# Minibinder swaps against a Neorhizobium sigma factor

The target was an RNA polymerase sigma-70 factor (ECF subfamily) from Neorhizobium.

Target sequence: MTLQPDLTDIRRDLVTLLPRLRRFALAYCGQPDVVDELVREACARAVMQAPHFDGATRLESWVFSLIRTVWMEDAKKRALGAAESHANGFAQHQAILGMPAGAAASFLLVAVEEHRYAEAADILAIDVEAVTAQLALARQHFAGLTIDSAERRA

Starting binder: MSEKLEKFLEKLMKAFLLAILDVFLSAPKSEKDVDEKMELMRKKIAEILDKIDKVEDEELRKIGRKMAEKVLEIMEKEFEKIKEEFKKAKQ

The predicted pose of the binder on its target:
Amino acid sequence: MTLQPDLTDIRRDLVTLLPRLRRFALAYCGQPDVVDELVREACARAVMQAPHFDGATRLESWVFSLIRTVWMEDAKKRALGAAESHANGFAQHQAILGMPAGAAASFLLVAVEEHRYAEAADILAIDVEAVTAQLALARQHFAGLTIDSAERRA
Amino acid sequence: MSEKLEKFLEKLMKAFLLAILDVFLSAPKSEKDVDEKMELMRKKIAEILDKIDKVEDEELRKIGRKMAEKVLEIMEKEFEKIKEEFKKAKQ
């Protein structure tokens, strides 16, 4: 039985998810000026592909992976378009609290969005060991905020 | 202490990360917008501090306050960098 003869239900679900989708997009790409574009494109794809979404995974997990996909495609286009892409309006990457790349996104997916490590790895298209390392880096970074440079760690 | 401290730090990490992401969900468009975002950041940090102040364990309160001070210091430096970018664009 087809669950989505029109697309109204998925669009309502996506609207409900927008704050979480925007947070992930920002944590993943680190560029506030492209967040809305990434989320908009990922949502457009979710609507287009909705007839094939069987609900085996959480909707937000699927859309998070679509955001990653859109971002990675844009990176490929910039690499293929070389000087013109990177010269034209590309926003500067902003480190969140000075965290290494990927650490904020992995922490968001696992600690805030409550994905298992394997699920986060699938969303980010990295291996589980990389998720584990990124979580450790995020936790180490935050713990370091409580310690003066001359003090021993807790 | 290590498990209790770890759980406390995890809770704070979530709170600070969400506050920062929510402030930066859109790019600032002017120096005035940067100032408004910094004000919002201060309000969100103050809300987290209010929760830290309700924790009965004095050592956890000290750790939480130190972390909040450092987060705010880092964010103020980031906002100043962004403001300098707007000043340079006007030259």

All structures and binding effects here were computed, and would need experiments to confirm them.

## 1. L25W and A27M

In this binder, L25W with A27M left predicted binding about the same. On helix 1, tryptophan still touched target R22 but lost leucine's backbone hydrogen bond to it and the contact with target R23. In the loop, methionine met target P32 and D33 as alanine had. The starting binder remained the parent sequence.

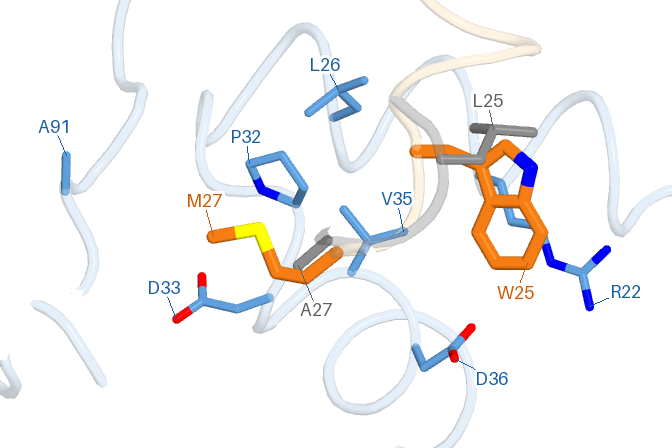
L25W and A27M near target R22, P32 and D33, with old side chains gray, new ones orange and target residues blue. These views use one predicted model apiece and draw its polar contacts as dashes; only those that persist from model to model count as bonds in the text.

## 2. K14W and D22G

When K14W and D22G were applied, modelled binding weakened sharply. On helix 1, tryptophan stayed against target F107 and V112 but lost lysine's hydrogen bond to the target A111 backbone. Glycine removed the salt bridge to target R23 and may have loosened the helix. Either polar loss could have mattered, and neither swap was kept.

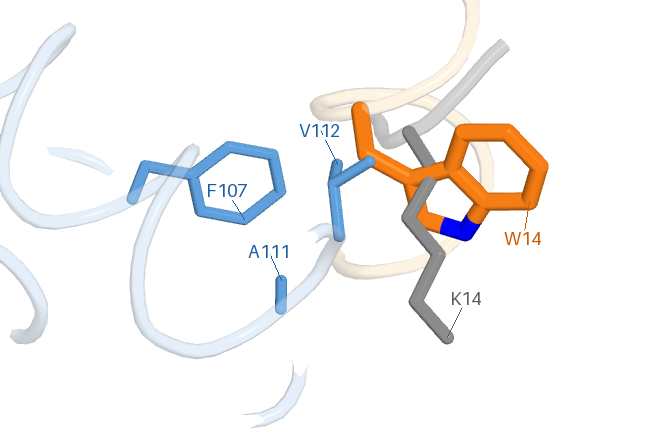
K14W beside target F107, A111 and V112.

## 3. M13L and E78K

My read on M13L with E78K was a gain in predicted affinity. Leucine on helix 1 kept methionine's contacts with target F107, A138, R139 and F142, and added M99. On helix 3, where glutamate had no steady partner, lysine donated a hydrogen bond to the target A95 backbone. A snugger hydrophobic fit, the new bond or both may have helped. This candidate became the parent sequence.

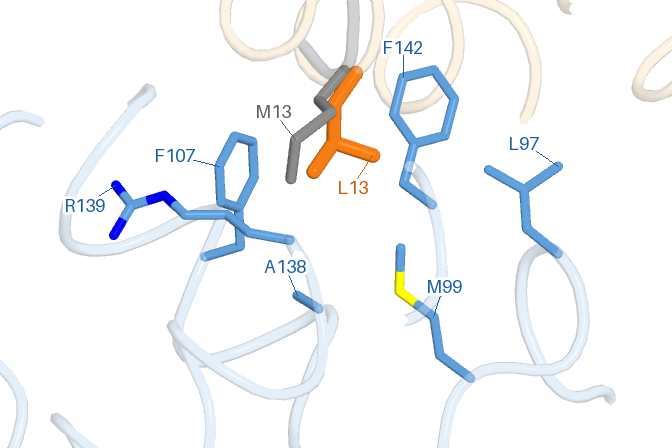
M13L among target M99, F107, R139 and F142.

## 4. K66P and M67V

K66P with M67V appeared to have little effect on computed binding. On helix 3, proline traded target T146 for R153 and a backbone hydrogen bond to S149. The shorter valine held target F142 and T146 but lost L145. New contacts, including binder L9 against target F142, may have offset the losses. The parent sequence stood.

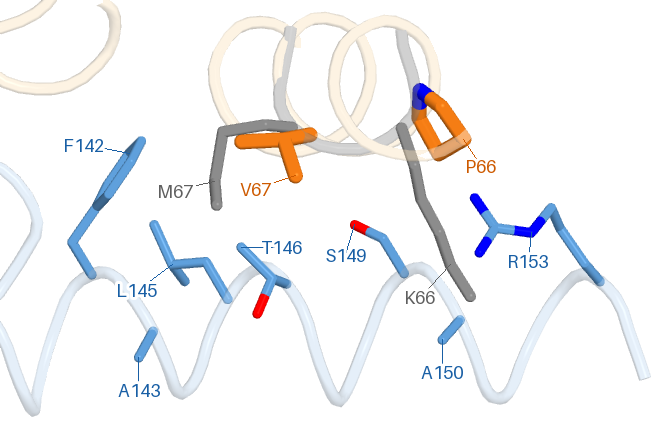
K66P and M67V near target F142, T146, S149 and R153.

## 5. L9V and L21I

Following L9V and L21I, predicted affinity fell far below that of the parent sequence. Binder L21 had nestled among target R23, L26, A27, I96 and L108. Isoleucine, which branches closer to the backbone, reached only R23 and L26. Earlier in helix 1, valine lost target A143. Shape seemed to matter beyond hydrophobicity, and both swaps were dropped.

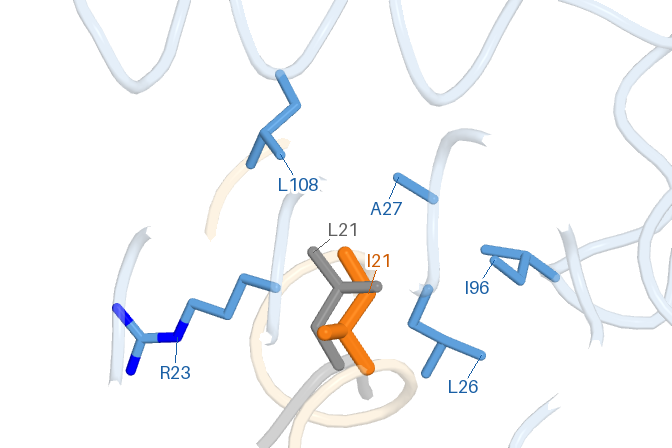
L21I among target R23, L26, A27, I96 and L108.

## 6. L12F and M67Y

Judged against the parent sequence, L12F with M67Y conferred much poorer predicted binding. Phenylalanine on helix 1 lost leucine's contact with target F142, while tyrosine retained methionine's partners. Binder E10 also slipped off target F107, and binder I20 off target I96, suggesting that the added bulk disturbed the wider fit. Neither swap was carried forward.

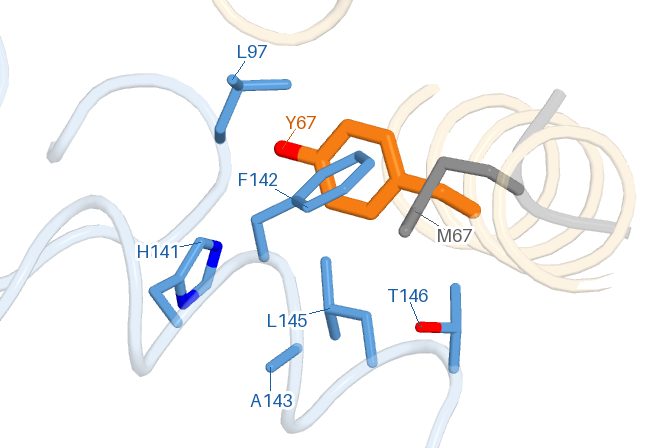
M67Y beside target F142, L145 and T146.

## 7. F24M and L25F

In this binder, F24M with L25F boosted predicted binding. Binder F24 had rested against target P32 and F90, whereas methionine only grazed target L26 and P32. Binder F25 lay against target R22 as leucine had, and binder I74 gained contact with target L97. An aromatic ring can pair well with arginine, though neither swap was tested alone. Both entered the parent sequence.

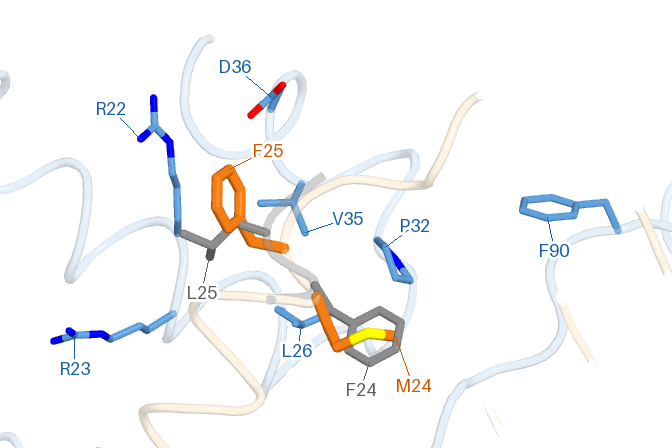
F24M and L25F near target R22, L26, P32 and F90.

## 8. L12I and L21M

When L12I and L21M were applied, computed binding weakened. Isoleucine still met target F142, but methionine lost target A27. Nearby, binder L17 lost target L108 and binder L18 lost target V112. As with candidate 5, leucine may have fitted position 21 better than its replacement. The parent sequence was retained.

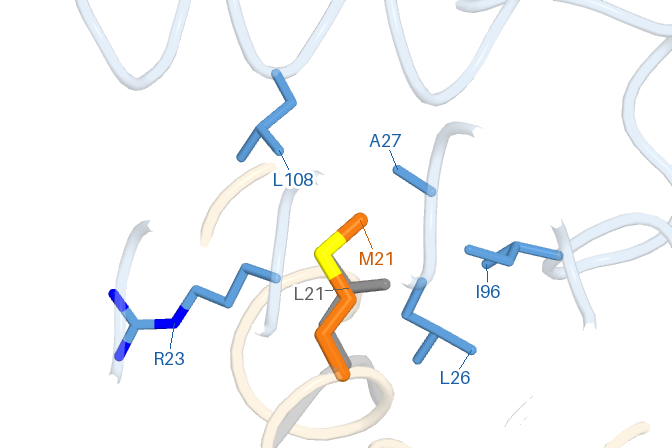
L21M among target R23, L26, A27, I96 and L108.

## 9. K66N and E85F

My read on K66N with E85F was no real difference in expected affinity. Asparagine only brushed target T146, where lysine had lain. Farther along helix 3, phenylalanine settled against target F90, which glutamate had scarcely reached. These changes may have cancelled or both been minor, and neither was kept.

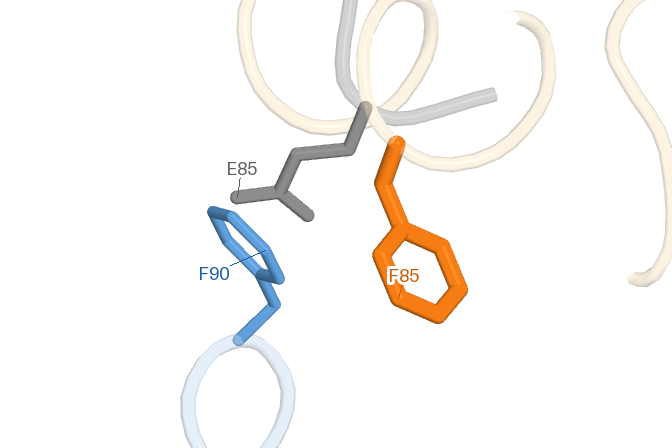
E85F beside target F90.

## 10. E10D and F16W

E10D with F16W appeared to impair modelled binding. On helix 1, aspartate preserved the salt bridge to target R139 but lost target F107, plausibly because it is shorter than glutamate. Tryptophan met target F142 as phenylalanine had. Binder L17 also lost target F107, and binder I74 lost target L97. The candidate was set aside.

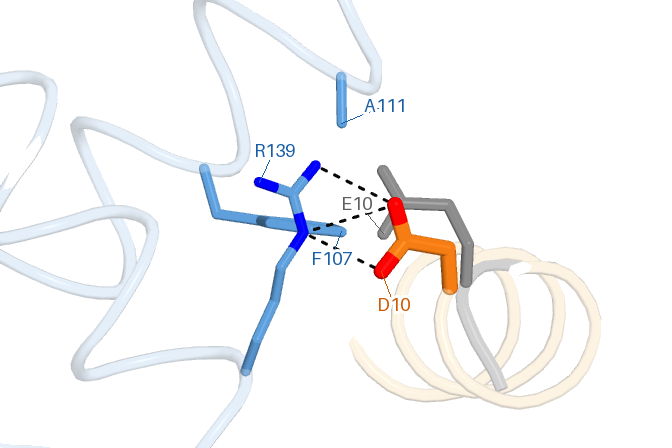
E10D near target F107, A111 and R139.

## 11. A27P and M67K

Following A27P and M67K, predicted affinity stayed near that of the parent sequence. Proline kept the loop against target P32 and D33. Lysine still touched target F142 and gave up L145 and T146, but hydrogen-bonded to the target backbone at F142 and A143. Those bonds may have compensated for the lost packing. Neither swap was adopted.

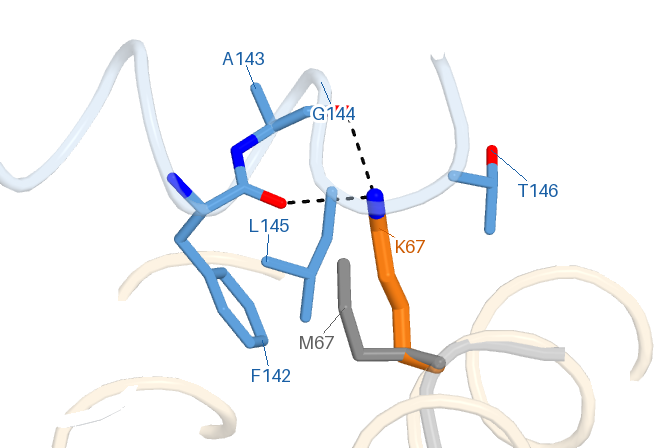
M67K near target F142, A143, L145 and T146.

## 12. F16V and E85V

Judged against the parent sequence, F16V with E85V conferred no clear change in computed binding. Binder V16 still reached target F142, suggesting that a ring was unnecessary there. Binder V85 lost only glutamate's faint touch on target F90. The parent sequence stayed as it was.

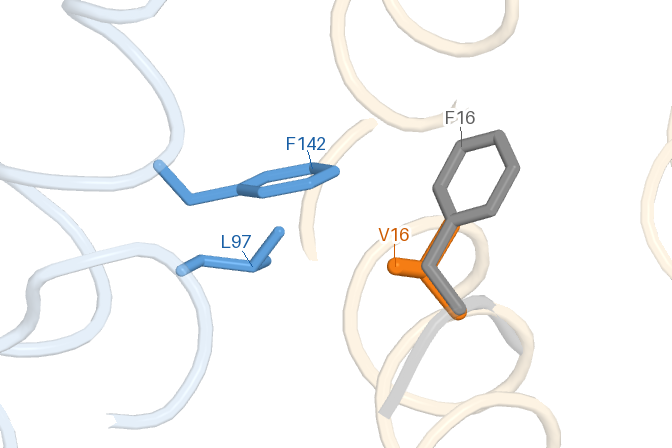
F16V beside target L97 and F142.

## 13. E10Q and I20M

In this binder, E10Q with I20M greatly reduced predicted binding. Neutral glutamine kept target F107 but replaced the salt bridge to target R139 with a hydrogen bond. Methionine on helix 1 retained target I96 and L97, yet binder V71 and I74 both lost target L97. The missing charge, the disturbed packing or both could have been responsible. The swaps were discarded.

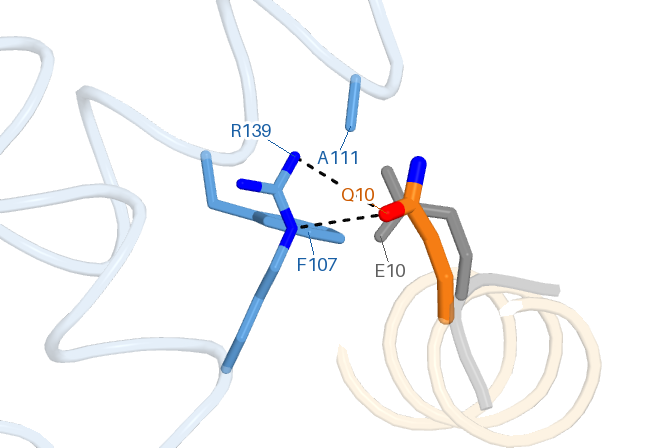
E10Q near target F107, A111 and R139.

## 14. L13F and K66E

When L13F and K66E were applied, modelled binding weakened. Phenylalanine exchanged target M99 for A143, while binder L12, F16 and M67 all lost target F142, perhaps through crowding by the ring. Glutamate left target T146 for a hydrogen bond to S149 and a salt bridge to R152. Despite those new polar links, the parent sequence stood.

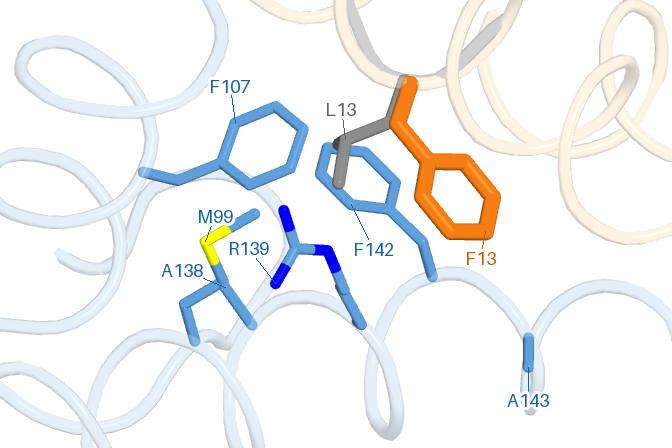
L13F among target M99, F107, F142 and A143.

## 15. L17F and A27K

My read on L17F with A27K was a large loss in predicted affinity. Phenylalanine on helix 1 added target I96, M99 and A104 to leucine's partners, F107 and L108. However, binder L21 lost target L108 and binder I74 lost target L97, so the ring may have displaced its neighbours. In the loop, lysine kept target D33 but lost P32. Neither swap was kept.

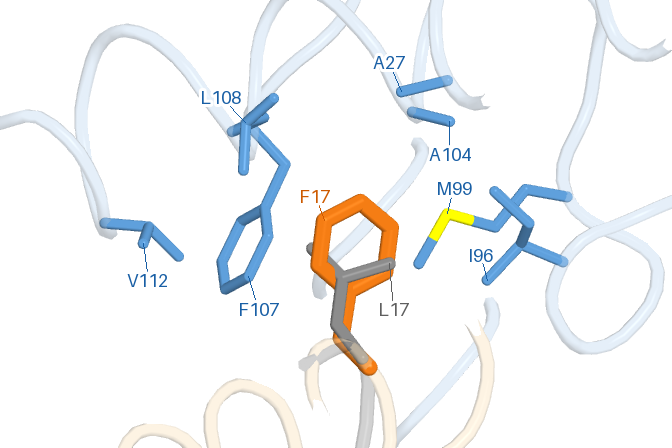
L17F among target I96, M99, A104, F107 and L108.

## The final design

Candidate 7 was the best overall. It carried M13L, F24M, L25F and E78K, and was predicted to bind far better than the starting binder.

Final sequence: MSEKLEKFLEKLLKAFLLAILDVMFSAPKSEKDVDEKMELMRKKIAEILDKIDKVEDEELRKIGRKMAEKVLEIMEKKFEKIKEEFKKAKQ

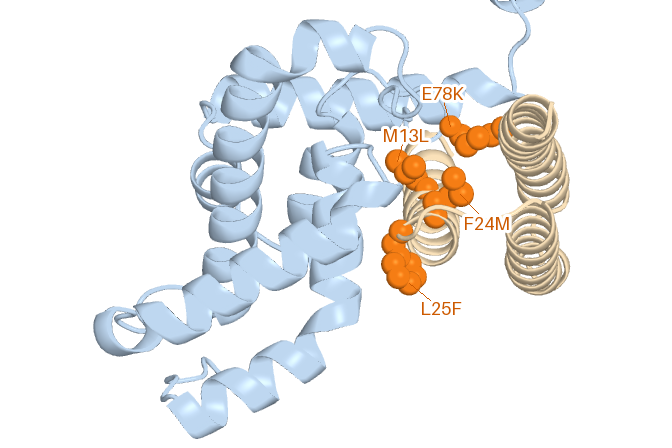
The final complex, with the target pale blue, the binder pale orange and side chains that differ from the start as orange spheres.

## What this target wants from a binder

Because swaps came in pairs, preferences at single positions remained inferences. The predictions favored a hydrophobic face on helix 1, with binder L12, L13, L17, I20 and L21 covering the surface around target I96, F107, L108 and F142. They also favored keeping charged residues alongside it: binder E10 for target R139, binder D22 for target R23, and binder K14 for the target A111 backbone.

The favored design set aromatic binder F25 against target R22. On helix 3, binder V71 and I74 covered target L97, and binder K78 supplied a hydrogen bond, to target Q94 in the final model. Binder positions 16, 27, 66, 67 and 85 tolerated some swaps without predicted gain.

The predictions argued against candidates that put phenylalanine at binder positions 12, 13 or 17, replaced binder L21, shortened or neutralized binder E10, or removed binder K14 and D22 together.